Target, a NIPSNAP domain-containing protein from Alphaproteobacteria (possibly one domain of a longer chain): MTLSAISRYRGGAIDEVAPLARTLKGIYLKYGVGYRLSRFQTGPNEGEWLVIVTYADATAYEKAQALLAQDLECQQVFIEIAKFAKRISREMVVDLDL
Starting binder, an antibody Fv with heavy chain (H:) and light chain (L:): VH: QVQLQESGPGLVKPSETLSLTCTVSGGSISSLAYSWGWIRQPPGKGLEWIGSILGIGHTQYNPSLKSRVTISVDTSKNQFSLKMNSMTAADTAVYYCARRRALDFDRFDVPELFLFGYWGQGTLVTVSS VL: QSALTQPPSVSGAPGQRVAISCTGSSANIGRYGNVHWYQQLPRTAPKLLIYGNSKRASGVPDRFSGSQSGTSASLVITGLQPEDEADYFCQSYDSRLKSLVFGTGTKVTVL

Predicted complex (target, then binder):
């Protein structure tokens, strides 16, 4: 079953966020991982960033997490993000095959 | 307590291949919280990162050395190894193995990134013509 | 040319303060602000001293402190002791070199 990590971030203008997001998307693609970035347009989280990272299954998730955690460029991107943004939440979801 | 110990020949002839092994005790090389690195120090000089390996075999190399370096892992022996081709006198150094911290997505501990927390005692490798 | 430059040596009498600079660039310290410091006693392996710019490793006395500003980092030893005589190295990541990088090293001599 497909798994996704859903993360919310607060902070960062588009010109700070977009280059880092493009870099991170490319790194995730190298390990077979889907990456999407959205911005909340309404509601209580308006203006926050939504990051959705998608894995083919639980085995793919565990392998990809280990590889990403050690990737120097990935670590570099998270250091950059930490300068202007704060992670509000990270949650794992599973797709139901309906 | 994690301990790391380098082993291998102390003398290598020019143009030949260096082969070193690091034995890990007091912890598992398969742990996903860490990667395992090689660092060298020419006599009286500074430190140079050579590369690192994850216990599942994924490697990262210093780009200036990548063309002649191979790092490998043997999880059954709890060991990882360095091979460096085409050795020259400039490669004479003390070679250290070390454990590097990985990113923890749950804890998100940015200050620990790139950290070498545990080191072996080092082994001198001399390249002599 | 080294990515991280340190003074070759500094010295001080027991009880004095010494400071060791680590000068980098926008490709390393200025971009990441995540500097580690290692102490290397004679004929031994480096030992972690300071990580994440300013956090002391376990068992490190509070007379050791670190800081980072702009493209540079600093290690300060107050109340200098004879056992502090060692080589000290800073460490960061360099995005231009795509490599972990160490400083040129500083020998601290206790007079």
């Amino acid at each position: 079953m497909t798994l996704s990590a859903i993360s919310r971030y607060r902070g960062g203008a588009i010109d700070e966020v977009a280059p880092l997001a493009r870099t991170l998307k490319g790194i995730y693609l190298k390990y077979g991982v889907g990456y999407r970035l959205s911005r909340f347009q309404t509601g209580p989280n308006e203006g926050e960033w939504l990051v959705i990272v998608t894995y083919a299954d639980a085995t793919a998730y565990e392998k990809a997490q280990a590889l990403l955690a050690q990737d120097l460029e990935c670590q570099q991107v998270f250091i950059e993000i930490a300068k202007f943004a704060k992670r509000i939440s990270r949650e794992m979801v599973v797709d139901l095959d309906l | 307590q994690v301990q790391l110990q380098e082993s291998g020949p102390g003398l290598v002839k020019p143009s030949e291949t260096l082969s070193l092994t690091c034995t890990v005790s007091g912890g598992s090389i398969s742990s996903l919280a860490y990667s395992w690195g090689w660092i060298r120090q020419p006599p009286g000089k500074g430190l140079e990162w050579i590369g690192s390996i994850l216990g599942i075999g994924h490697t990262q190399y210093n780009p200036s050395l990548k063309s002649r370096v191979t790092i490998s892992v043997d999880t059954s022996k709890n060991q990882f190894s360095l091979k460096m081709n085409s050795m020259t006198a400039a490669d004479t150094a003390v070679y250290y193995c070390a454990r590097r911290r990985a990113l923890d997505f749950d804890r998100f501990d940015v200050p620990e990134l790139f950290l070498f927390g545990y080191w072996g005692q080092g082994t001198l490798v001399t390249v002599s013509s | 040319q080294s990515a991280l430059t340190q003074p070759p040596s500094v010295s001080g009498a027991p009880g004095q303060r010494v400071a060791i600079s680590c000068t980098g660039s926008s490709a390393n310290i200025g971009r990441y602000g995540n500097v580690h410091w290692y102490q290397q006693l004679p004929r031994t392996a480096p030992k972690l001293l300071i990580y994440g710019n300013s956090k002391r490793a376990s068992g490190v006395p509070d007379r050791f402190s670190g800081s980072q500003s702009g493209t540079s980092a600093s290690l300060v030893i107050t109340g200098l002791q004879p056992e502090d005589e060692a080589d000290y190295f800073c460490q960061s990541y360099d995005s231009r070199l795509k490599s972990l990088v160490f400083g040129t090293g500083t020998k601290v001599t206790v007079l």

Binder residues carry the prefix H: or L:, target residues carry none, and numbering runs sequentially along each chain rather than following an antibody scheme. Every structure here is modelled, and every effect on binding is a computational judgement of the modelled interface, not a measurement.

The site is mostly helical. Its nonpolar part includes A66, L67, L68, A69, L72, F78 and I79, interspersed with the polar residues Q65, Q70, Q75 and Q76. Acidic E73 and E80 lie toward the light chain, with basic K83 close by, while R87 and R90 on neighboring strands add positive charge near the heavy chain's third loop (CDR-H3). In the starting model, H:L103 and H:F105 sit against A69 and F78, H:D106 pairs with R90, and L:Y32, L:Y93 and L:L100 cover Q76 and L72. Each variant below is compared with the reference, the best design up to that point.

The first variant combines two CDR-H3 substitutions, H:R101S and H:L103Q. In the reference, H:R101 makes only slight contact with Q75, whereas H:L103 lies against A69 and F78 and pairs backbone to backbone with A69. Against the reference, the H:R101S, H:L103Q variant loses heavily on predicted affinity, and the reference stands. The model does not settle on a placement, so no new contacts can be read. Exchanging a nonpolar side chain for a polar one beside A69 and F78 is a plausible cause, though the pair is not separated.

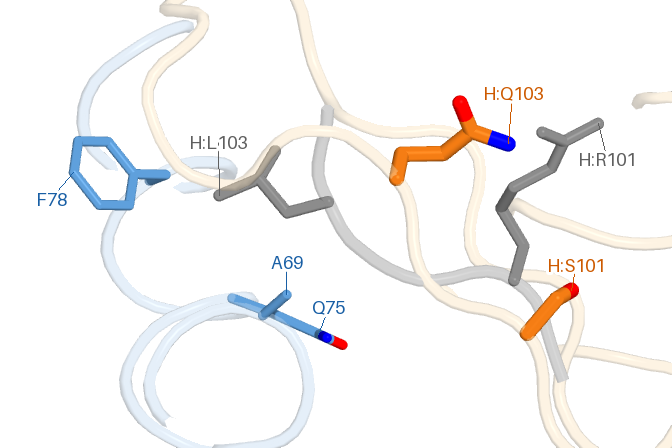
Close-up of H:L103Q and H:R101S near target residues A69, Q75 and F78, with old side chains in gray, new ones in orange and the target's residues in blue. Only one of the repeated predictions is pictured each time, with dashes for its possible hydrogen bonds; the discussion ignores those that don't recur across predictions.

The next variant carries L:S95D, in the third light-chain loop. L:S95 has no lasting contact with the target, although E73 and Q76 are nearby. Carrying L:S95D, the binder is probably a weaker one than the reference, which is kept. The predicted placement is again too uncertain to give contacts. The new negative charge may be unwelcome near acidic E73.

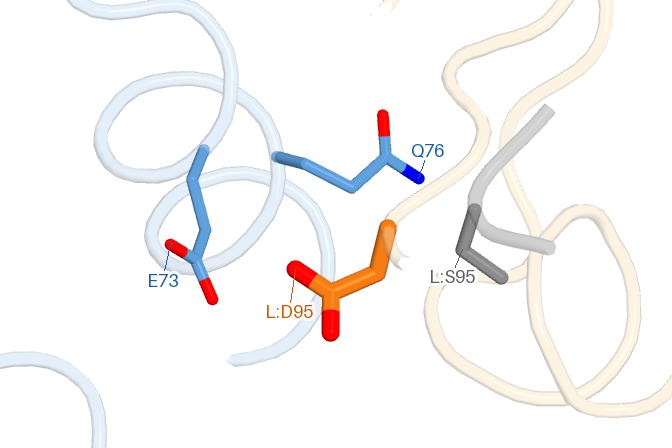
Close-up of L:S95D near target residues E73 and Q76.

Four substitutions follow together: H:H58V, L:R31S, L:Y32F and L:L100W. H:H58 rests on L67, L:R31 grazes E80 and K83, L:Y32 sits against Q76, and L:L100 covers L72. If all four are engineered into this binder, the target is predicted to find it a much looser partner, so none is retained. No reliable arrangement emerges for the new side chains. Removing the positive charge of L:R31 near E80 may contribute, but the set does not show which change matters.

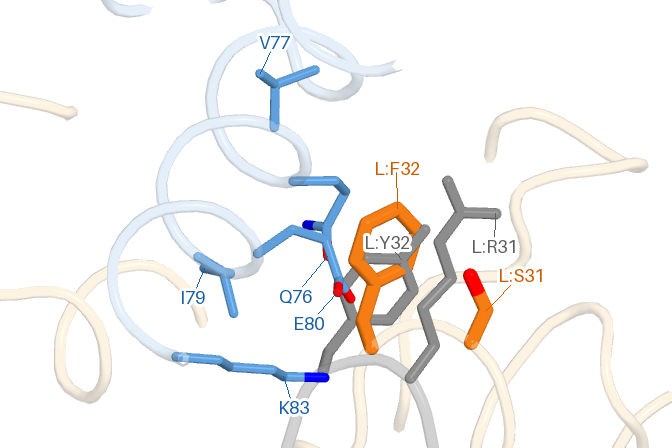
Close-up of L:Y32F and L:R31S near target residues Q76, V77, I79, E80 and K83.

Another foursome repeats L:R31S and L:Y32F, now with H:I56F and H:Q60E. H:I56 only grazes L67, while the side chain of H:Q60 hydrogen-bonds to the backbone of Q70 and rests on L72. The two light-chain residues have the same contacts as before. The predicted effect on target engagement is a reduction relative to the reference, which remains in place. With no dependable placement, the contacts cannot explain the result, and no single substitution can be blamed.

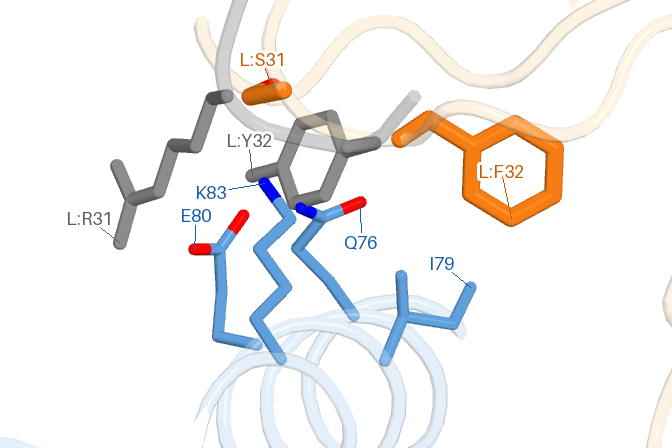
Close-up of L:Y32F and L:R31S near target residues Q76, I79, E80 and K83.

Two heavy-chain substitutions come next, H:L54I and H:F108D. H:L54 contacts A66, L67 and Q70; H:F108 lies against F78 and R87. Applied to the reference, the pair is predicted to favor binding, and both substitutions are carried forward. H:I54 keeps A66 and Q70 but gives up L67. H:D108 just reaches R87, and the backbone hydrogen bond from H:D106 to R87 disappears. A negative charge near R87 and R90 plausibly suits this basic corner better than an aromatic ring, although the benefit cannot be divided between the two changes.

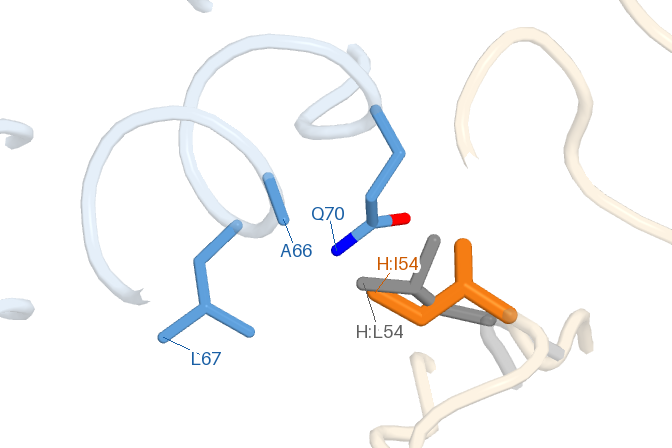
Close-up of H:L54I near target residues A66, L67 and Q70.

The following variant introduces two tyrosines, H:Q60Y and H:F105Y. In the updated reference, H:Q60 rests on Q70. H:F105 is buried among Q65, L68, A69 and F78, and its backbone hydrogen-bonds to R87. Against the reference, the H:Q60Y, H:F105Y variant loses on predicted affinity and is set aside. H:Y60 stays on Q70 and gains a side-chain hydrogen bond to the backbone of L67. H:Y105 exchanges Q65 for C74 while keeping its other contacts. The contact list is hardly poorer, so it does not account for the loss; the added hydroxyl of H:Y105 in a largely nonpolar setting is one possible cost.

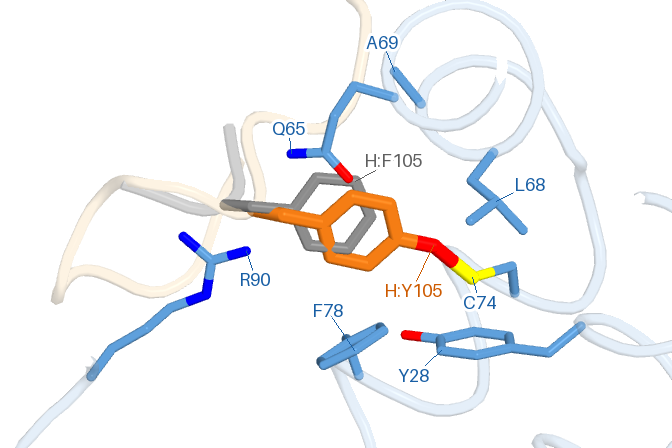
Close-up of H:F105Y near target residues Y28, Q65, L68, A69, C74, F78 and R90.

Four heavy-chain positions then change at once: H:S35V, H:L103M, H:E112A and H:L115G. H:S35 lightly touches Q70, and H:L103 holds A69 and F78 as described earlier. H:E112 and H:L115 have no steady contact with the target. Carrying these four substitutions, the binder is probably a stronger one than the reference, and all four are adopted. H:V35 now rests firmly on Q70. H:M103 keeps its backbone pairing with A69 and its contact with F78, and adds C74 and Q75. A long, flexible, nonpolar side chain at position 103 fits this picture, but the contributions remain unseparated.

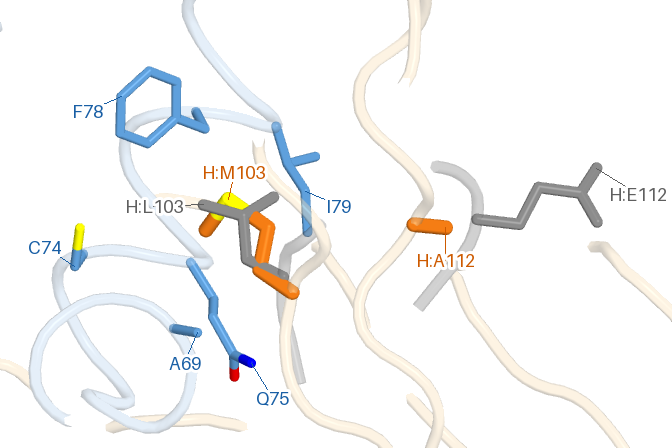
Close-up of H:L103M and H:E112A near target residues A69, C74, Q75, F78 and I79.

The next variant holds H:I56L, H:H58K, L:Y32W and L:G33E. H:I56 skims A66, and H:H58 sits on L67. L:Y32 hydrogen-bonds to E73 and also contacts Q76, V77 and E80, with L:G33 just touching E80. If these four are engineered into this binder, the target is predicted to find it a far looser partner, and the reference is unchanged. The model offers no trustworthy placement. L:G33E brings a negative charge beside acidic E80, a likely source of repulsion, though its share of the loss is unknown.

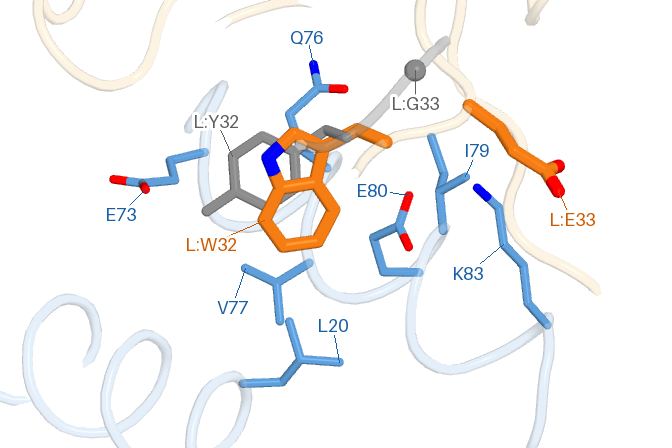
Close-up of L:Y32W and L:G33E, with the variant laid onto the earlier design's pose, near target residues L20, E73, Q76, V77, I79, E80 and K83.

A more polar set comes next: H:V35D, H:R100E, H:A102N and H:L113N. H:V35 rests on Q70, H:A102 on A69 and H:L113 on Q75. The side chain of H:R100 hydrogen-bonds to the backbone of Q70 and to Q75, and also lies on L72. The predicted effect on target engagement is a large reduction relative to the reference, so the set is dropped. H:D35 and H:N102 keep their contacts, and H:N113 adds a hydrogen bond to Q75. H:E100, however, holds nothing, and H:M103 loses both its backbone pairing with A69 and its contact with F78. Reversing the charge at position 100 is a reasonable suspect, but not an isolated one.

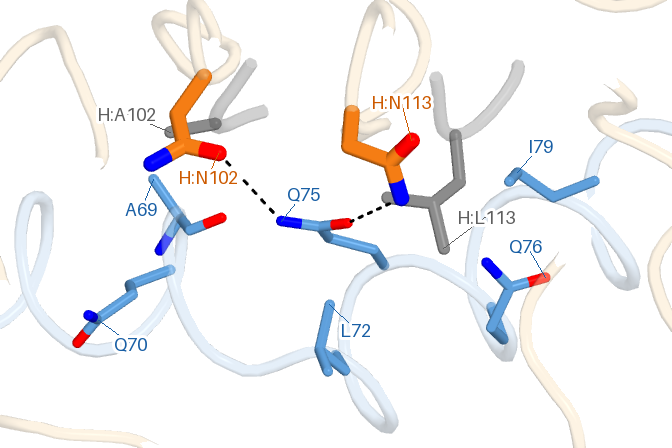
Close-up of H:A102N and H:L113N near target residues A69, Q70, L72, Q75, Q76 and I79.

A single substitution follows, H:I54Y, at a residue that contacts A66 and Q70. Applied to the reference, H:I54Y is predicted to disfavor binding, and isoleucine stays. H:Y54 keeps both contacts and adds A69. Nearby, H:Q60 moves from Q70 to L72, and H:M103 loses C74. The larger aromatic side chain may gain its own contact at the expense of its neighbors.

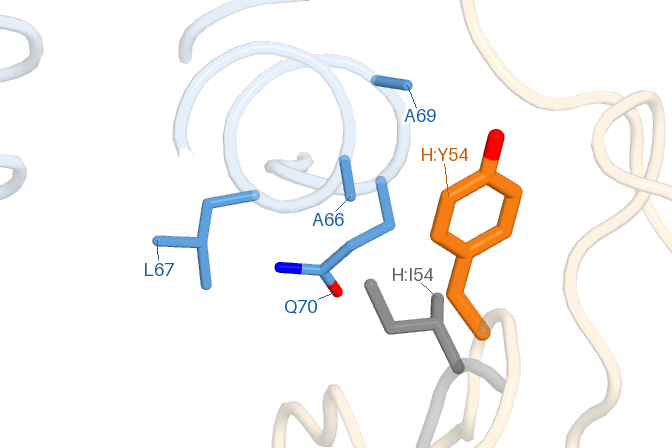
Close-up of H:I54Y near target residues A66, L67, A69 and Q70.

The next pair is H:H58Y with L:S95G. H:H58 rests on L67, and L:S95 grazes E73. Against the reference, the H:H58Y, L:S95G variant loses on predicted affinity, and neither change is kept. H:Y58 still sits on L67, while L:G95 touches nothing steadily. L:R31 gains a salt bridge with E80, yet L:Y32 gives up its hydrogen bond to E73 and H:R100 its contact with L72. Those losses are consistent with the result, but the pair leaves the responsible substitution open.

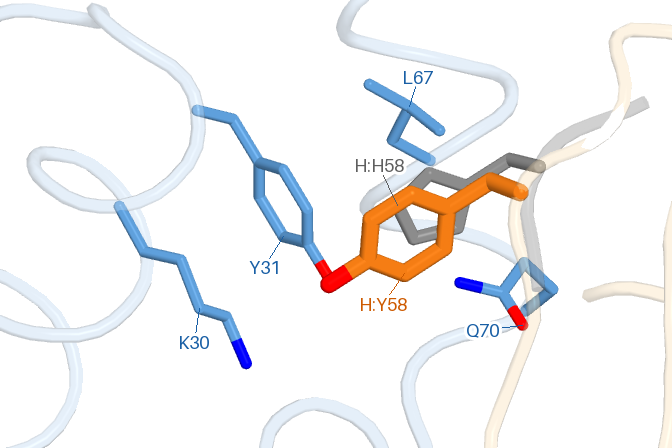
Close-up of H:H58Y near target residues K30, Y31, L67 and Q70.

H:L113A is tested alone, at a CDR-H3 residue that lies against Q75. Carrying H:L113A, the binder is probably a stronger one than the reference, and alanine is carried forward. H:A113 itself has no steady contact with the target. Across the interface, the backbone of L:G33 now hydrogen-bonds to E80 and K83. A smaller side chain may let the two partners settle more favorably, but the contacts do not show how the changes are linked.

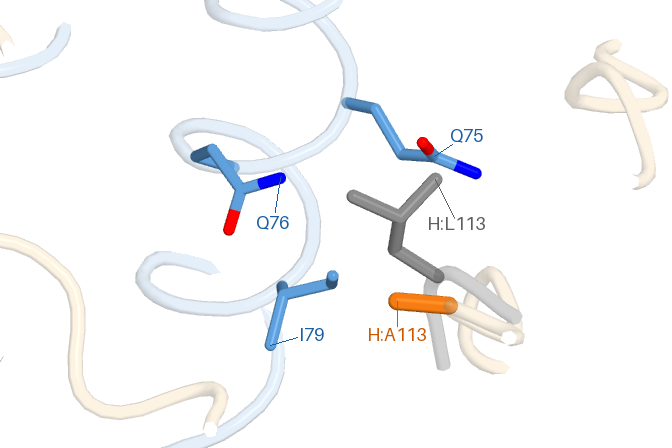
Close-up of H:L113A near target residues Q75, Q76 and I79.

H:I56W and L:R31N are then combined. H:I56 barely meets A66 and L67, whereas L:R31 now hydrogen-bonds to T23 and forms a salt bridge with E73. If both are engineered into this binder, the target is predicted to find it a much looser partner, and both are rejected. H:W56 gains firm contact with K63, A66 and L67, but L:N31 only brushes E80. H:I54 loses A66, and H:D108 loses its salt bridge with R87. Asparagine cannot replace the positive charge of L:R31 opposite E73, a probable part of the loss.

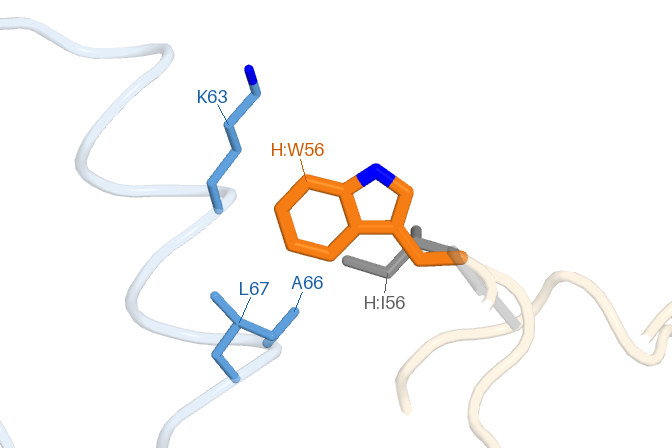
Close-up of H:I56W near target residues K63, A66 and L67.

L:Y32F, seen earlier only in company, is now tried alone. L:Y32 hydrogen-bonds to E73 and lies against E73, Q76, V77 and E80. The predicted effect on target engagement is a reduction relative to the reference, and tyrosine is retained. L:F32 touches only Q76, and the backbone hydrogen bonds from L:G33 to E80 and K83 vanish. Because the two side chains differ only by a hydroxyl, the loss probably reflects the value of that polar group beside E73.

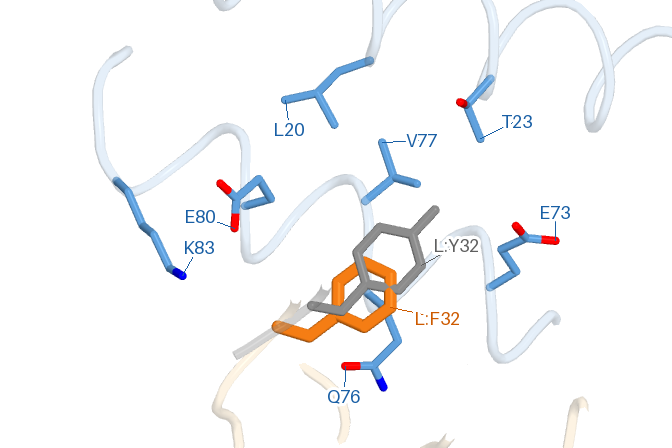
Close-up of L:Y32F near target residues L20, T23, E73, Q76, V77, E80 and K83.

The last variant pairs H:I56L with H:F105S. H:I56 grazes A66 and L67. H:F105 fills the space among Q65, L68, A69 and F78, with its backbone hydrogen-bonded to R87. Applied to the reference, the pair is predicted to disfavor binding strongly, and it is not adopted. H:L56 still grazes A66, but H:S105 barely reaches Q65 and loses the other contacts, including the bond to R87. A small polar side chain cannot replace the nonpolar bulk of phenylalanine, which probably matters more than the modest change at position 56.

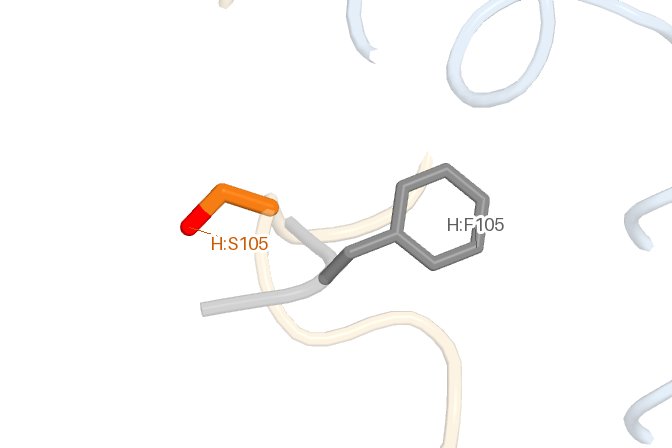
Close-up of H:F105S, with the old binder laid onto the new pose; no target residue is close enough to be drawn.

The best design overall is therefore the reference reached with H:L113A. It differs from the start by H:S35V, H:L54I, H:L103M, H:F108D, H:E112A, H:L113A and H:L115G, and is predicted to bind far better than the starting binder: VH: QVQLQESGPGLVKPSETLSLTCTVSGGSISSLAYVWGWIRQPPGKGLEWIGSIIGIGHTQYNPSLKSRVTISVDTSKNQFSLKMNSMTAADTAVYYCARRRAMDFDRDDVPAAFGFGYWGQGTLVTVSS VL: QSALTQPPSVSGAPGQRVAISCTGSSANIGRYGNVHWYQQLPRTAPKLLIYGNSKRASGVPDRFSGSQSGTSASLVITGLQPEDEADYFCQSYDSRLKSLVFGTGTKVTVL

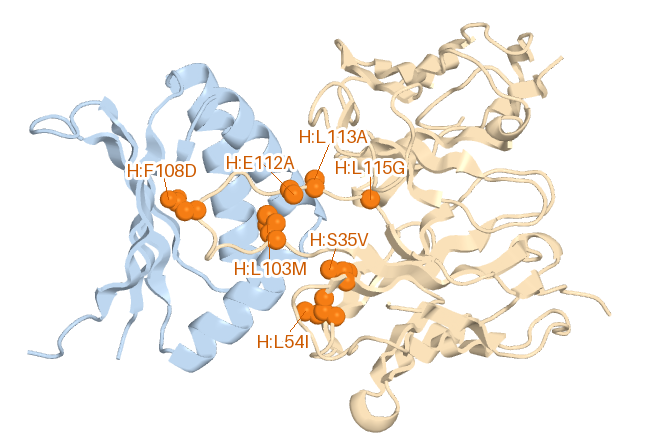
The whole final complex, with the target in pale blue, the binder in pale orange and the side chains that differ from the start shown as orange spheres.

The predictions favor a nonpolar CDR-H3 core against the target's helices. Position H:105 calls for phenylalanine: the variants with tyrosine and serine both fall behind, each with a second change present. Position H:103 appears to want a flexible nonpolar side chain, with methionine in the winning set and glutamine in a losing one. At H:54, compact isoleucine is favored over tyrosine, a comparison made in isolation. At H:113, alanine is favored over leucine, also in isolation, so more contact is not always better.

Charge should complement the target. Acidic H:D106 and H:D108 face R90 and R87, while basic L:R31 faces E73. Every variant that removes L:R31 is predicted to be weaker, though always alongside other changes. H:R100 holds Q70 and Q75, and the one variant that reverses its charge does poorly. L:Y32 should keep its hydroxyl, the clearest light-chain lesson because phenylalanine fails there even alone.

What to avoid, on these predictions, is added negative charge near E73 and E80, polar replacements in the nonpolar core, and bulk added for its own sake. The larger side chains tried at H:56 bring no predicted gain, though none is tested alone. The value of H:S35V, H:E112A and H:L115G is likewise known only as part of a set.